The site addressed here, on a carboxymuconolactone decarboxylase-like domain-containing protein from an unclassified Oleiphilus, poses a problem of mixed chemistry. Its largely helical surface sets acidic and basic side chains among nonpolar ones, so a binder must cover the hydrophobic patches while accommodating the charges beside them.

Target sequence: MSEQNKNLHATEDRKDVIAKLQELSPDFVGMISEFALGKVFDRPVLDDKLKEVVAITALISLGTERLLGHLESALADGFSKDELAEIIMLASIYLGFPRAIDAMLMLHEVASVQSNTAGLQGEK

The starting design is an 86-residue minibinder: SRKEEIRRALREAVRKGKFLRIERMFYLVFGNAYREDIREYRILVKNEENLSEEQRERLEEIEEELVDVIEEMLEAAEEYRRRRGR

Structure prediction before any mutation:
């Protein structure tokens, strides 16, 4: 990889994220890793599906593209498309239609990719 | 080694359909930057008995980067704990 490459595509930027955060504060990445990953994500009372419902609902309200990855991963890891649509519909009561419509369109997008990926897995 | 342990845990998580925990970390810290690699990794691991040479090289390439990120996050937590005296 070129050290002077002006290619700012997501792959190269992602490699620097931890270093950039550590330059601003040497403790911030450690706090994320220790608290969010070590102490919150691993708590045993809620199963992984319920934890992901919380994450999806929060991300809908923020209107962030981070929701896209969560929906895609949820489909791959035990949610049906119908379950995710129901979650978004319920969330709309509290979050409003614009956020919910954006989330539905993201779900539609990732469900189309998931369907094509399943077909490819069957071919060998 | 710790990287080998992480590699085995990643593959097991994909095989058992318990990869969400790991994916949440990547999305939290990096947004969508790893989304396509994560999707591809799941596909390759689930089909690991039938990969072409090129697909196996791709699997190992993705896996090495995911492992490196996870190790960096673990090291950051350890350093933070040392600073706090915990």

All structures and outcomes below are computed, not measured, and real binding may differ. The binder meets the target mainly through its second, third and fourth helices. Each round makes substitutions in the baseline, the best design so far, and is judged against it.

## Round 1: F19G + R24Y

Binder F19 grazes target D77, while binder R24 lies against target F41 and K51 and forms salt bridges with D48 and E52. The predicted verdict on F19G + R24Y is essentially unchanged binding, and the baseline stays. G19 makes no lasting contact, and Y24 rests against target F41, E52, A55 and H70. Aromatic packing may compensate for the lost salt bridges.

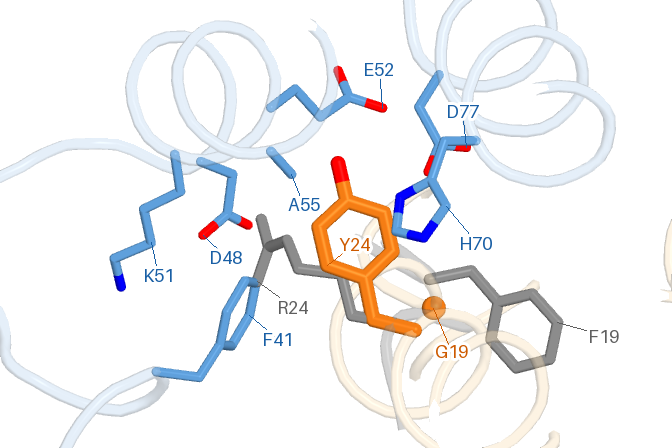
R24Y and F19G near target F41, D48, E52, H70 and D77, with old side chains gray, new ones orange and target residues blue. Each close-up shows one of several predicted models, with close polar atoms joined by dashes; a bond that most other predictions lack is treated as absent in the text.

## Round 2: F19I

F19I alone replaces the ring that grazes target D77. The binder is predicted to bind about as well, so the substitution is not kept. Isoleucine touches D77 just as lightly, suggesting that the ring contributes little.

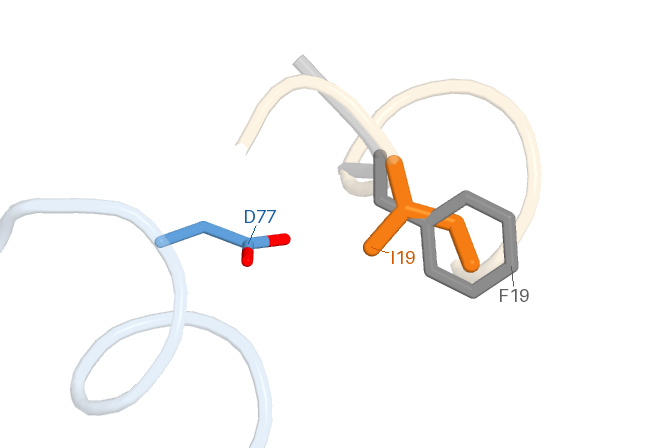
F19I beside target D77.

## Round 3: R21M + R39A + R42W + Y80L

Binder R21 and R39 pair with target D42 and E72 respectively, binder R42 meets target A76, and binder Y80 covers target D27, G30, M31 and E34. With all four replaced, the modelled complex seems far more loosely bound, and the variant is dropped. No reliable placement of the binder emerges. Removing arginines that face acidic residues is a plausible cause, but no single substitution can be blamed.

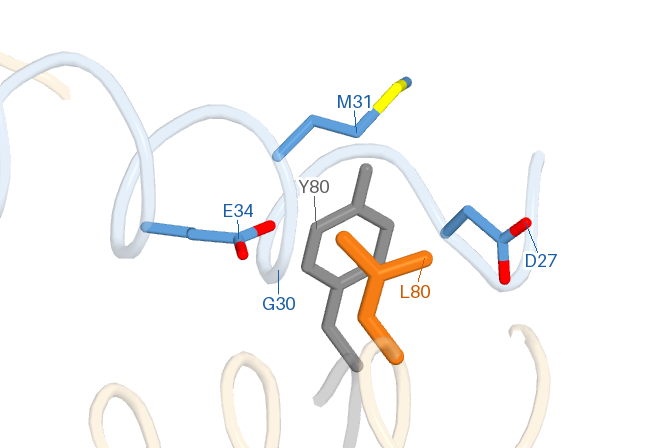
Y80L with target D27, G30, M31 and E34.

## Round 4: E23T

Binder E23 hydrogen-bonds to target S73, with its carboxylate close to that of target D77. The computed verdict on E23T is improved binding, and it becomes the baseline. Threonine only brushes S73, while the backbone of binder F19 gains a hydrogen bond to D77. Relief of repulsion between the acids probably outweighs the lost bond to serine.

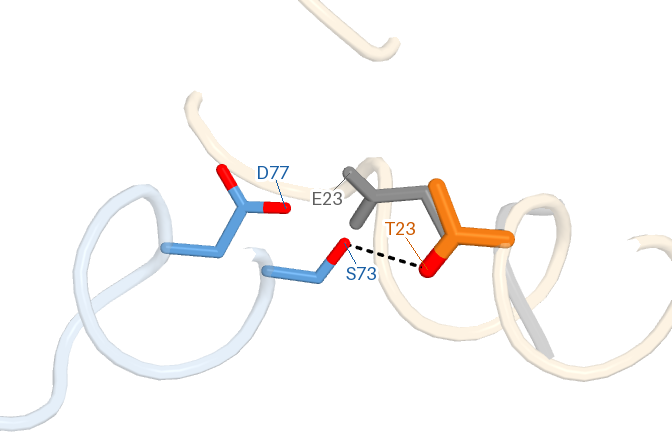
E23T with target S73 and D77.

## Round 5: L20R + V29Y + F30I + A33W

Binder L20 nestles against target E52, S73 and D77, and binder V29 skims target V17, I32 and R66. Binder F30 covers target V17 and I18, and binder A33 meets target R14. With these substitutions, the binder is expected to bind far worse, and the baseline stands. The pose shifts: Y29 reaches target I32 and A36, and W33 reaches V17, but I30 retains only I18 and R20 has no stable partner. The added bulk may displace the binder from its original seat.

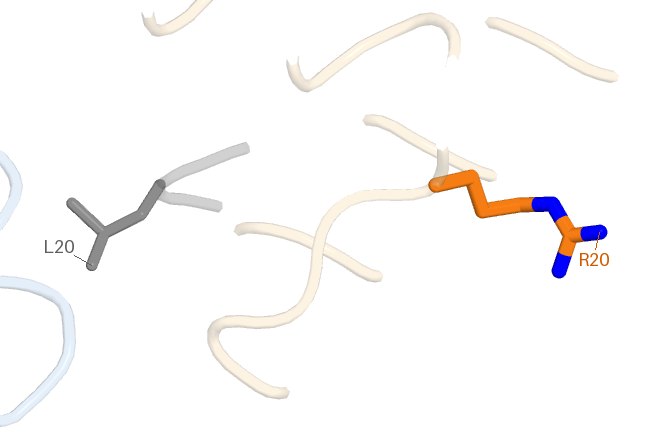
L20R, with the old binder laid onto the new pose and no target residue near enough to draw.

## Round 6: K18E + R58L

Binder K18 lightly touches target D77, and binder R58 has no persistent contact. With K18E + R58L, the predicted complex seems about as tightly bound, and neither is retained. Neither new side chain engages the target, which probably explains the tolerance.

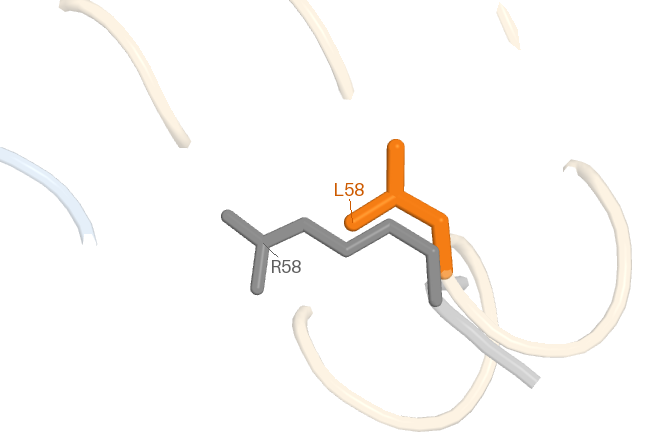
R58L, with no target residue near enough to draw.

## Round 7: R21F + Y27F

Binder R21 forms a salt bridge with target D42; binder Y27 lies over target G69 and H70 and hydrogen-bonds to S73. The modelled verdict on R21F + Y27F is little change in binding, leaving the baseline as it is. F21 contacts target L37, F41 and D42, while F27 preserves the ring packing without the bond to S73. The tyrosine hydroxyl appears dispensable, although the new contacts of F21 could mask a cost.

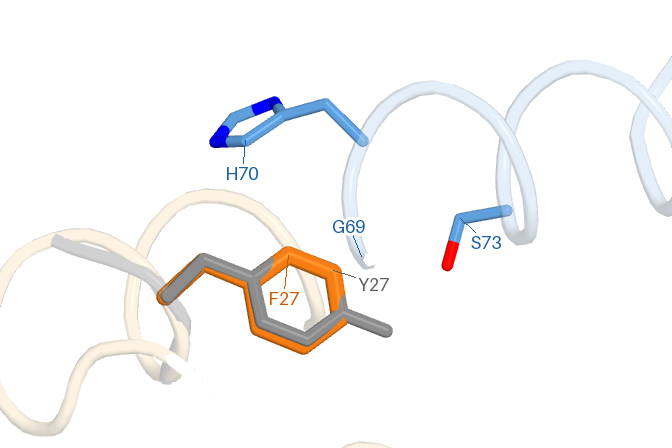
Y27F with target G69, H70 and S73.

## Round 8: F19I + V29M + N32L + Y80R

The backbone of binder F19 bonds to target D77, and binder V29 skims target V17, I32 and R66. Binder N32 bonds to the backbone of target E65, and binder Y80 covers target D27, G30, M31 and E34. With this set in place, the binder is predicted to bind better, and all four substitutions enter the baseline.

I19 now rests against target S73 and D77, M29 against I32, and L32 against E65 and L68. R80 preserves most of the tyrosine's packing and adds a salt bridge to target E34, since arginine offers both a long aliphatic stem and a positive tip. Closer nonpolar contact and charge pairing may both help, but the credit cannot be divided, and F19I alone was neutral earlier.

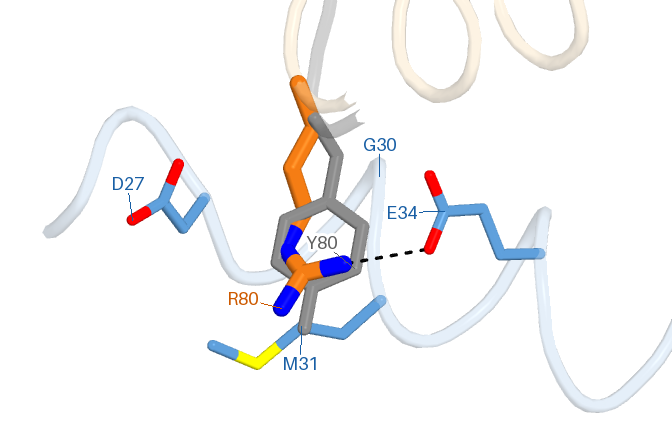
Y80R with target D27, G30, M31 and E34.

## Round 9: K18E + L20R + M25F + L28I

Binder K18 now pairs with target D48, and binder L20 sits among target E52, S73, A74 and D77. Binder M25 touches target L37, and the backbone of binder L28 bonds to target R66. After substitution, the computed complex seems much more loosely bound and is discarded. E18 loses the salt bridge, F25 keeps L37, and I28 adds target F41. R20 makes extensive contacts, including a salt bridge to D77, so contacts alone do not explain the result. Burying its charge may be costly.

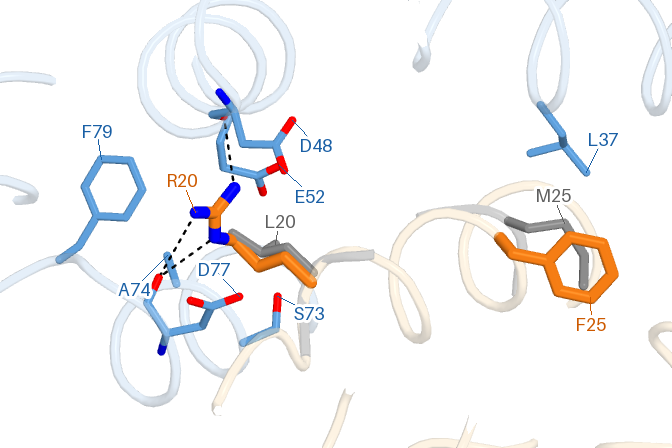
L20R and M25F with target L37, D48, E52, S73, A74, D77 and F79.

## Round 10: I19N

Binder I19 lies against target S73 and D77, with a backbone hydrogen bond to the latter. The predicted verdict on I19N is greatly reduced binding, so isoleucine stays. Asparagine retains the backbone bond but loses the packing. A polar amide seems ill suited here, although the earlier tolerance of glycine, alongside R24Y, suggests that the need for packing depends on the surrounding design.

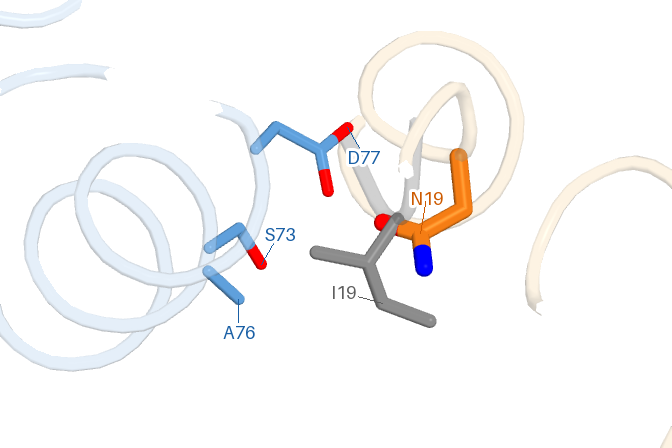
I19N with target S73, A76 and D77.

## Round 11: T23A + E49D

Binder T23 contacts and hydrogen-bonds to target S73 in this baseline, while binder E49 lies in a loop with no regular target partner. With T23A + E49D, the binder is expected to bind better, and both are carried forward. A23 only brushes S73, and binder Y27 gains hydrogen bonds to S73 and the backbone of target G69. Alanine favors helices and may leave the tyrosine room to settle. D49 still makes no lasting contact, though an indirect contribution cannot be excluded.

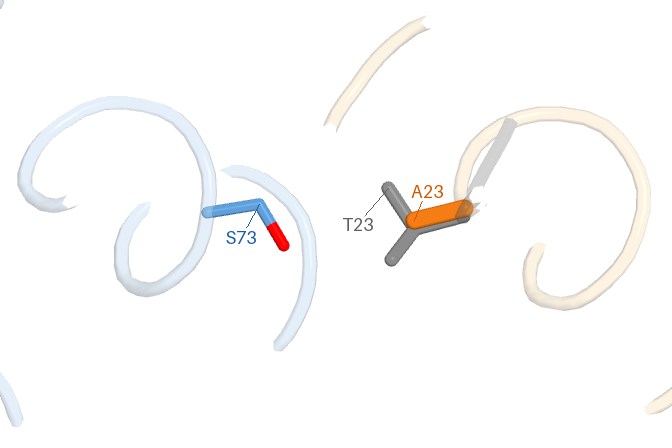
T23A beside target S73.

## Round 12: K18R + L32G + E36I + A76L

Binder K18 pairs with target D48, binder L32 covers target E65 and L68, and binder A76 meets target V29; binder E36 has no consistent contact. With these substitutions, the modelled complex seems far more loosely bound, and none is adopted. The prediction finds no dependable binding arrangement. Glycine could weaken the third helix and strip away packing, while leucine could crowd target V29, but these effects are not separated.

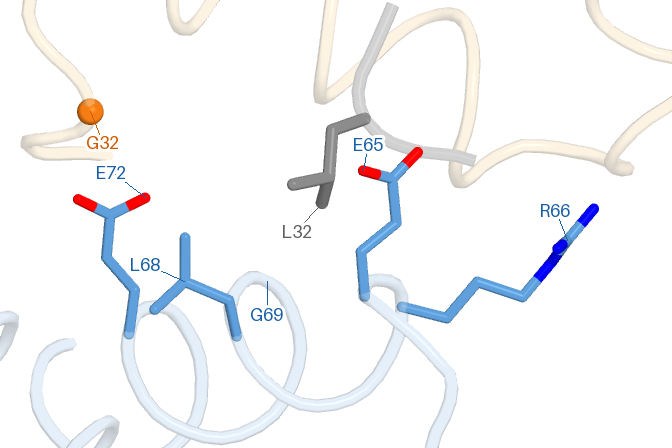
L32G, with the variant laid onto the earlier pose, near target E65, R66, L68, G69 and E72.

## Round 13: Y27H

Binder Y27 covers target G69 and H70 and hydrogen-bonds to R66, G69 and S73. The computed verdict on Y27H is reduced binding, and tyrosine remains. Histidine keeps the same partners, so the contacts offer no explanation. Given the earlier tolerance of phenylalanine, a larger, less polar ring may suit this surface better.

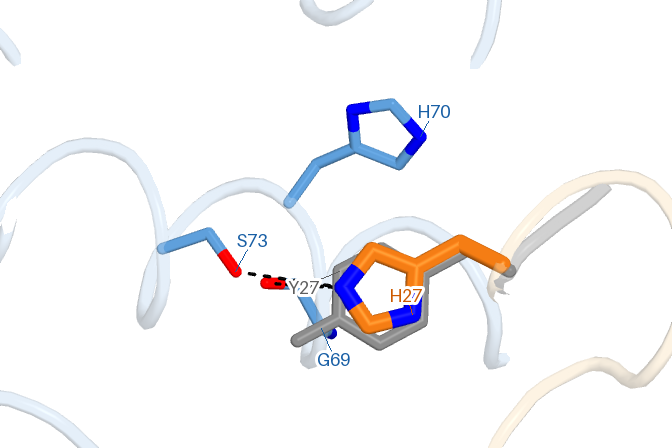
Y27H with target G69, H70 and S73.

## Round 14: M29L + Y34N + E72P + R80E

Binder M29, Y34 and E72 touch target I32, R14 and I18 respectively, and binder R80 pairs with target E34. With all four substituted, the binder is predicted to bind far worse, and the baseline is unchanged. The model cannot place it with confidence. Proline may disrupt the fourth helix, and E80 would bring negative charge toward target D27 and E34; either could contribute.

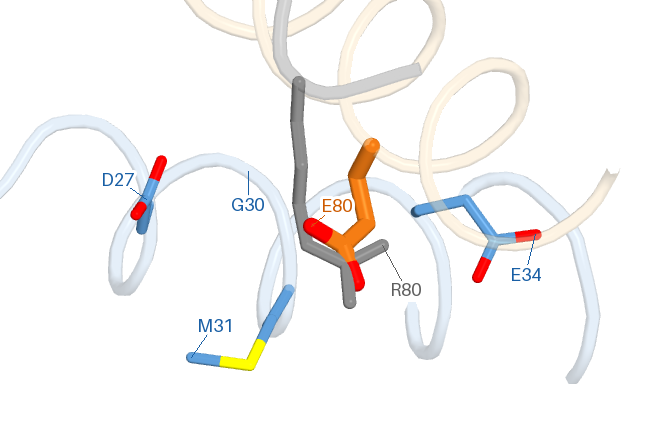
R80E with target D27, G30, M31 and E34.

## Round 15: L20Y + R58T

Binder L20 fits against target E52, S73, A74 and D77, with a backbone bond to D77, whereas binder R58 does not engage the target. With L20Y + R58T, the predicted complex seems more loosely bound and is set aside. Y20 reaches target D48 and F79 but loses S73, A74 and the backbone bond; T58 remains unengaged. Together with both arginine variants, this suggests that position 20 accommodates leucine better than larger, more polar side chains.

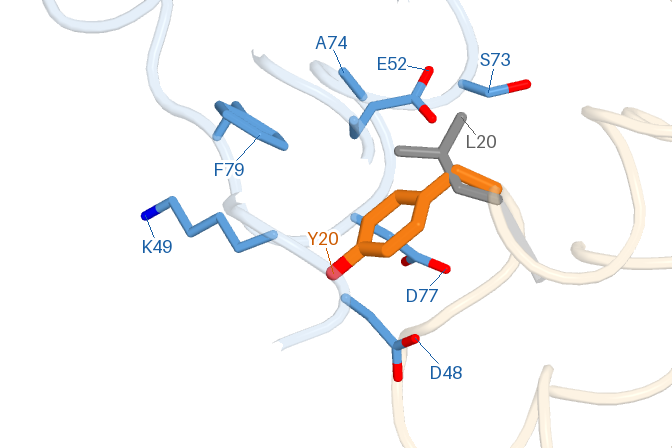
L20Y with target D48, E52, S73, A74, D77 and F79.

## Round 16: R24L + E36Q

Binder R24 now lies against target F41, bonds to its backbone and pairs with D42, despite the nearby positive charge of K51. Binder E36 has no stable partner. The modelled verdict on R24L + E36Q is sharply reduced binding, and the pair is rejected. L24 contacts target F41 and H70 without the polar bonds, and Q36 stays unengaged. Position 24 is the likelier cause. Since tyrosine was tolerated earlier, leucine may lack reach or hydrogen-bonding capacity, beyond simply lacking charge.

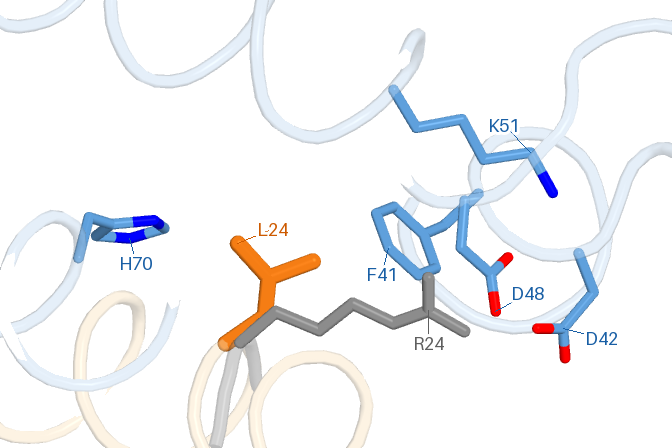
R24L with target F41, D42, D48, K51 and H70.

## Round 17: I19V

I19V shortens the side chain that lies against target S73 and D77. The binder is expected to bind about equally well, and the baseline keeps isoleucine. Valine preserves both the packing and the backbone bond, suggesting that a smaller branched, nonpolar side chain suffices.

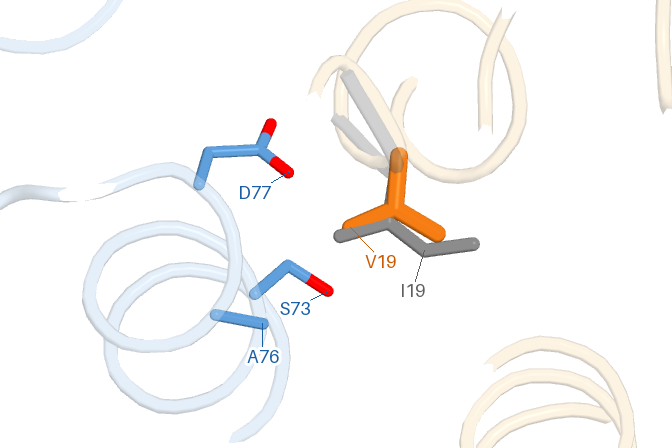
I19V with target S73, A76 and D77.

## What the predictions favor

The best design is the one from round 11, carrying F19I + E23A + V29M + N32L + E49D + Y80R. Its interface is modelled with confidence, and it is predicted to bind far better than the starting design.

Final sequence: SRKEEIRRALREAVRKGKILRIARMFYLMFGLAYREDIREYRILVKNEDNLSEEQRERLEEIEEELVDVIEEMLEAAEERRRRRGR

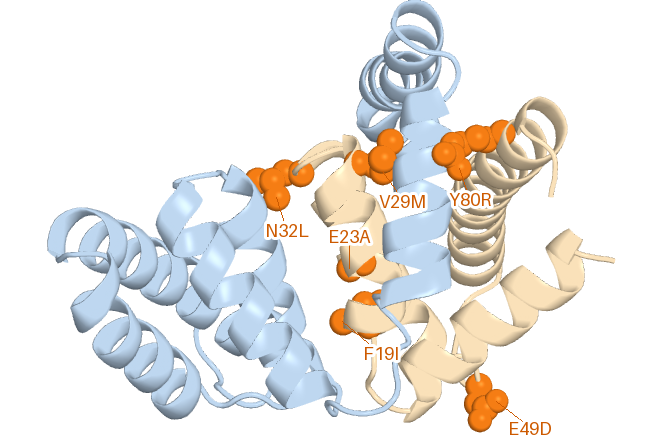
The whole final complex, with the target pale blue, the binder pale orange and the side chains that differ from the start as orange spheres.

Around target S73 and D77, the predictions favor compact, uncharged binder side chains: isoleucine or valine at 19, leucine at 20 and alanine at 23. Binder position 27 suits tyrosine, or possibly phenylalanine, over target G69 and H70. Binder M29, F30, L32 and M73 supply nonpolar contact with target I32, V17, L68 and I18, although their individual contributions are not isolated.

The target's acidic residues are met by basic ones. Binder K18 and R21 pair with target D48, R24 with D42, R35 and R39 with E72, R80 with E34, and R83 with D27, while binder D37 answers target R14. Not every such pair appears essential, since aromatic residues at 21 and 24 were tolerated in earlier baselines.

The predictions most directly disfavor an acid at binder position 23, asparagine at 19 and histidine at 27. Variants with several substitutions also argue against arginine or tyrosine at 20, leucine at 24, glycine or proline in the third and fourth helices, and removing several salt bridges together. Overall, they favor close nonpolar fit with complementary charge nearby, rather than simply more contact.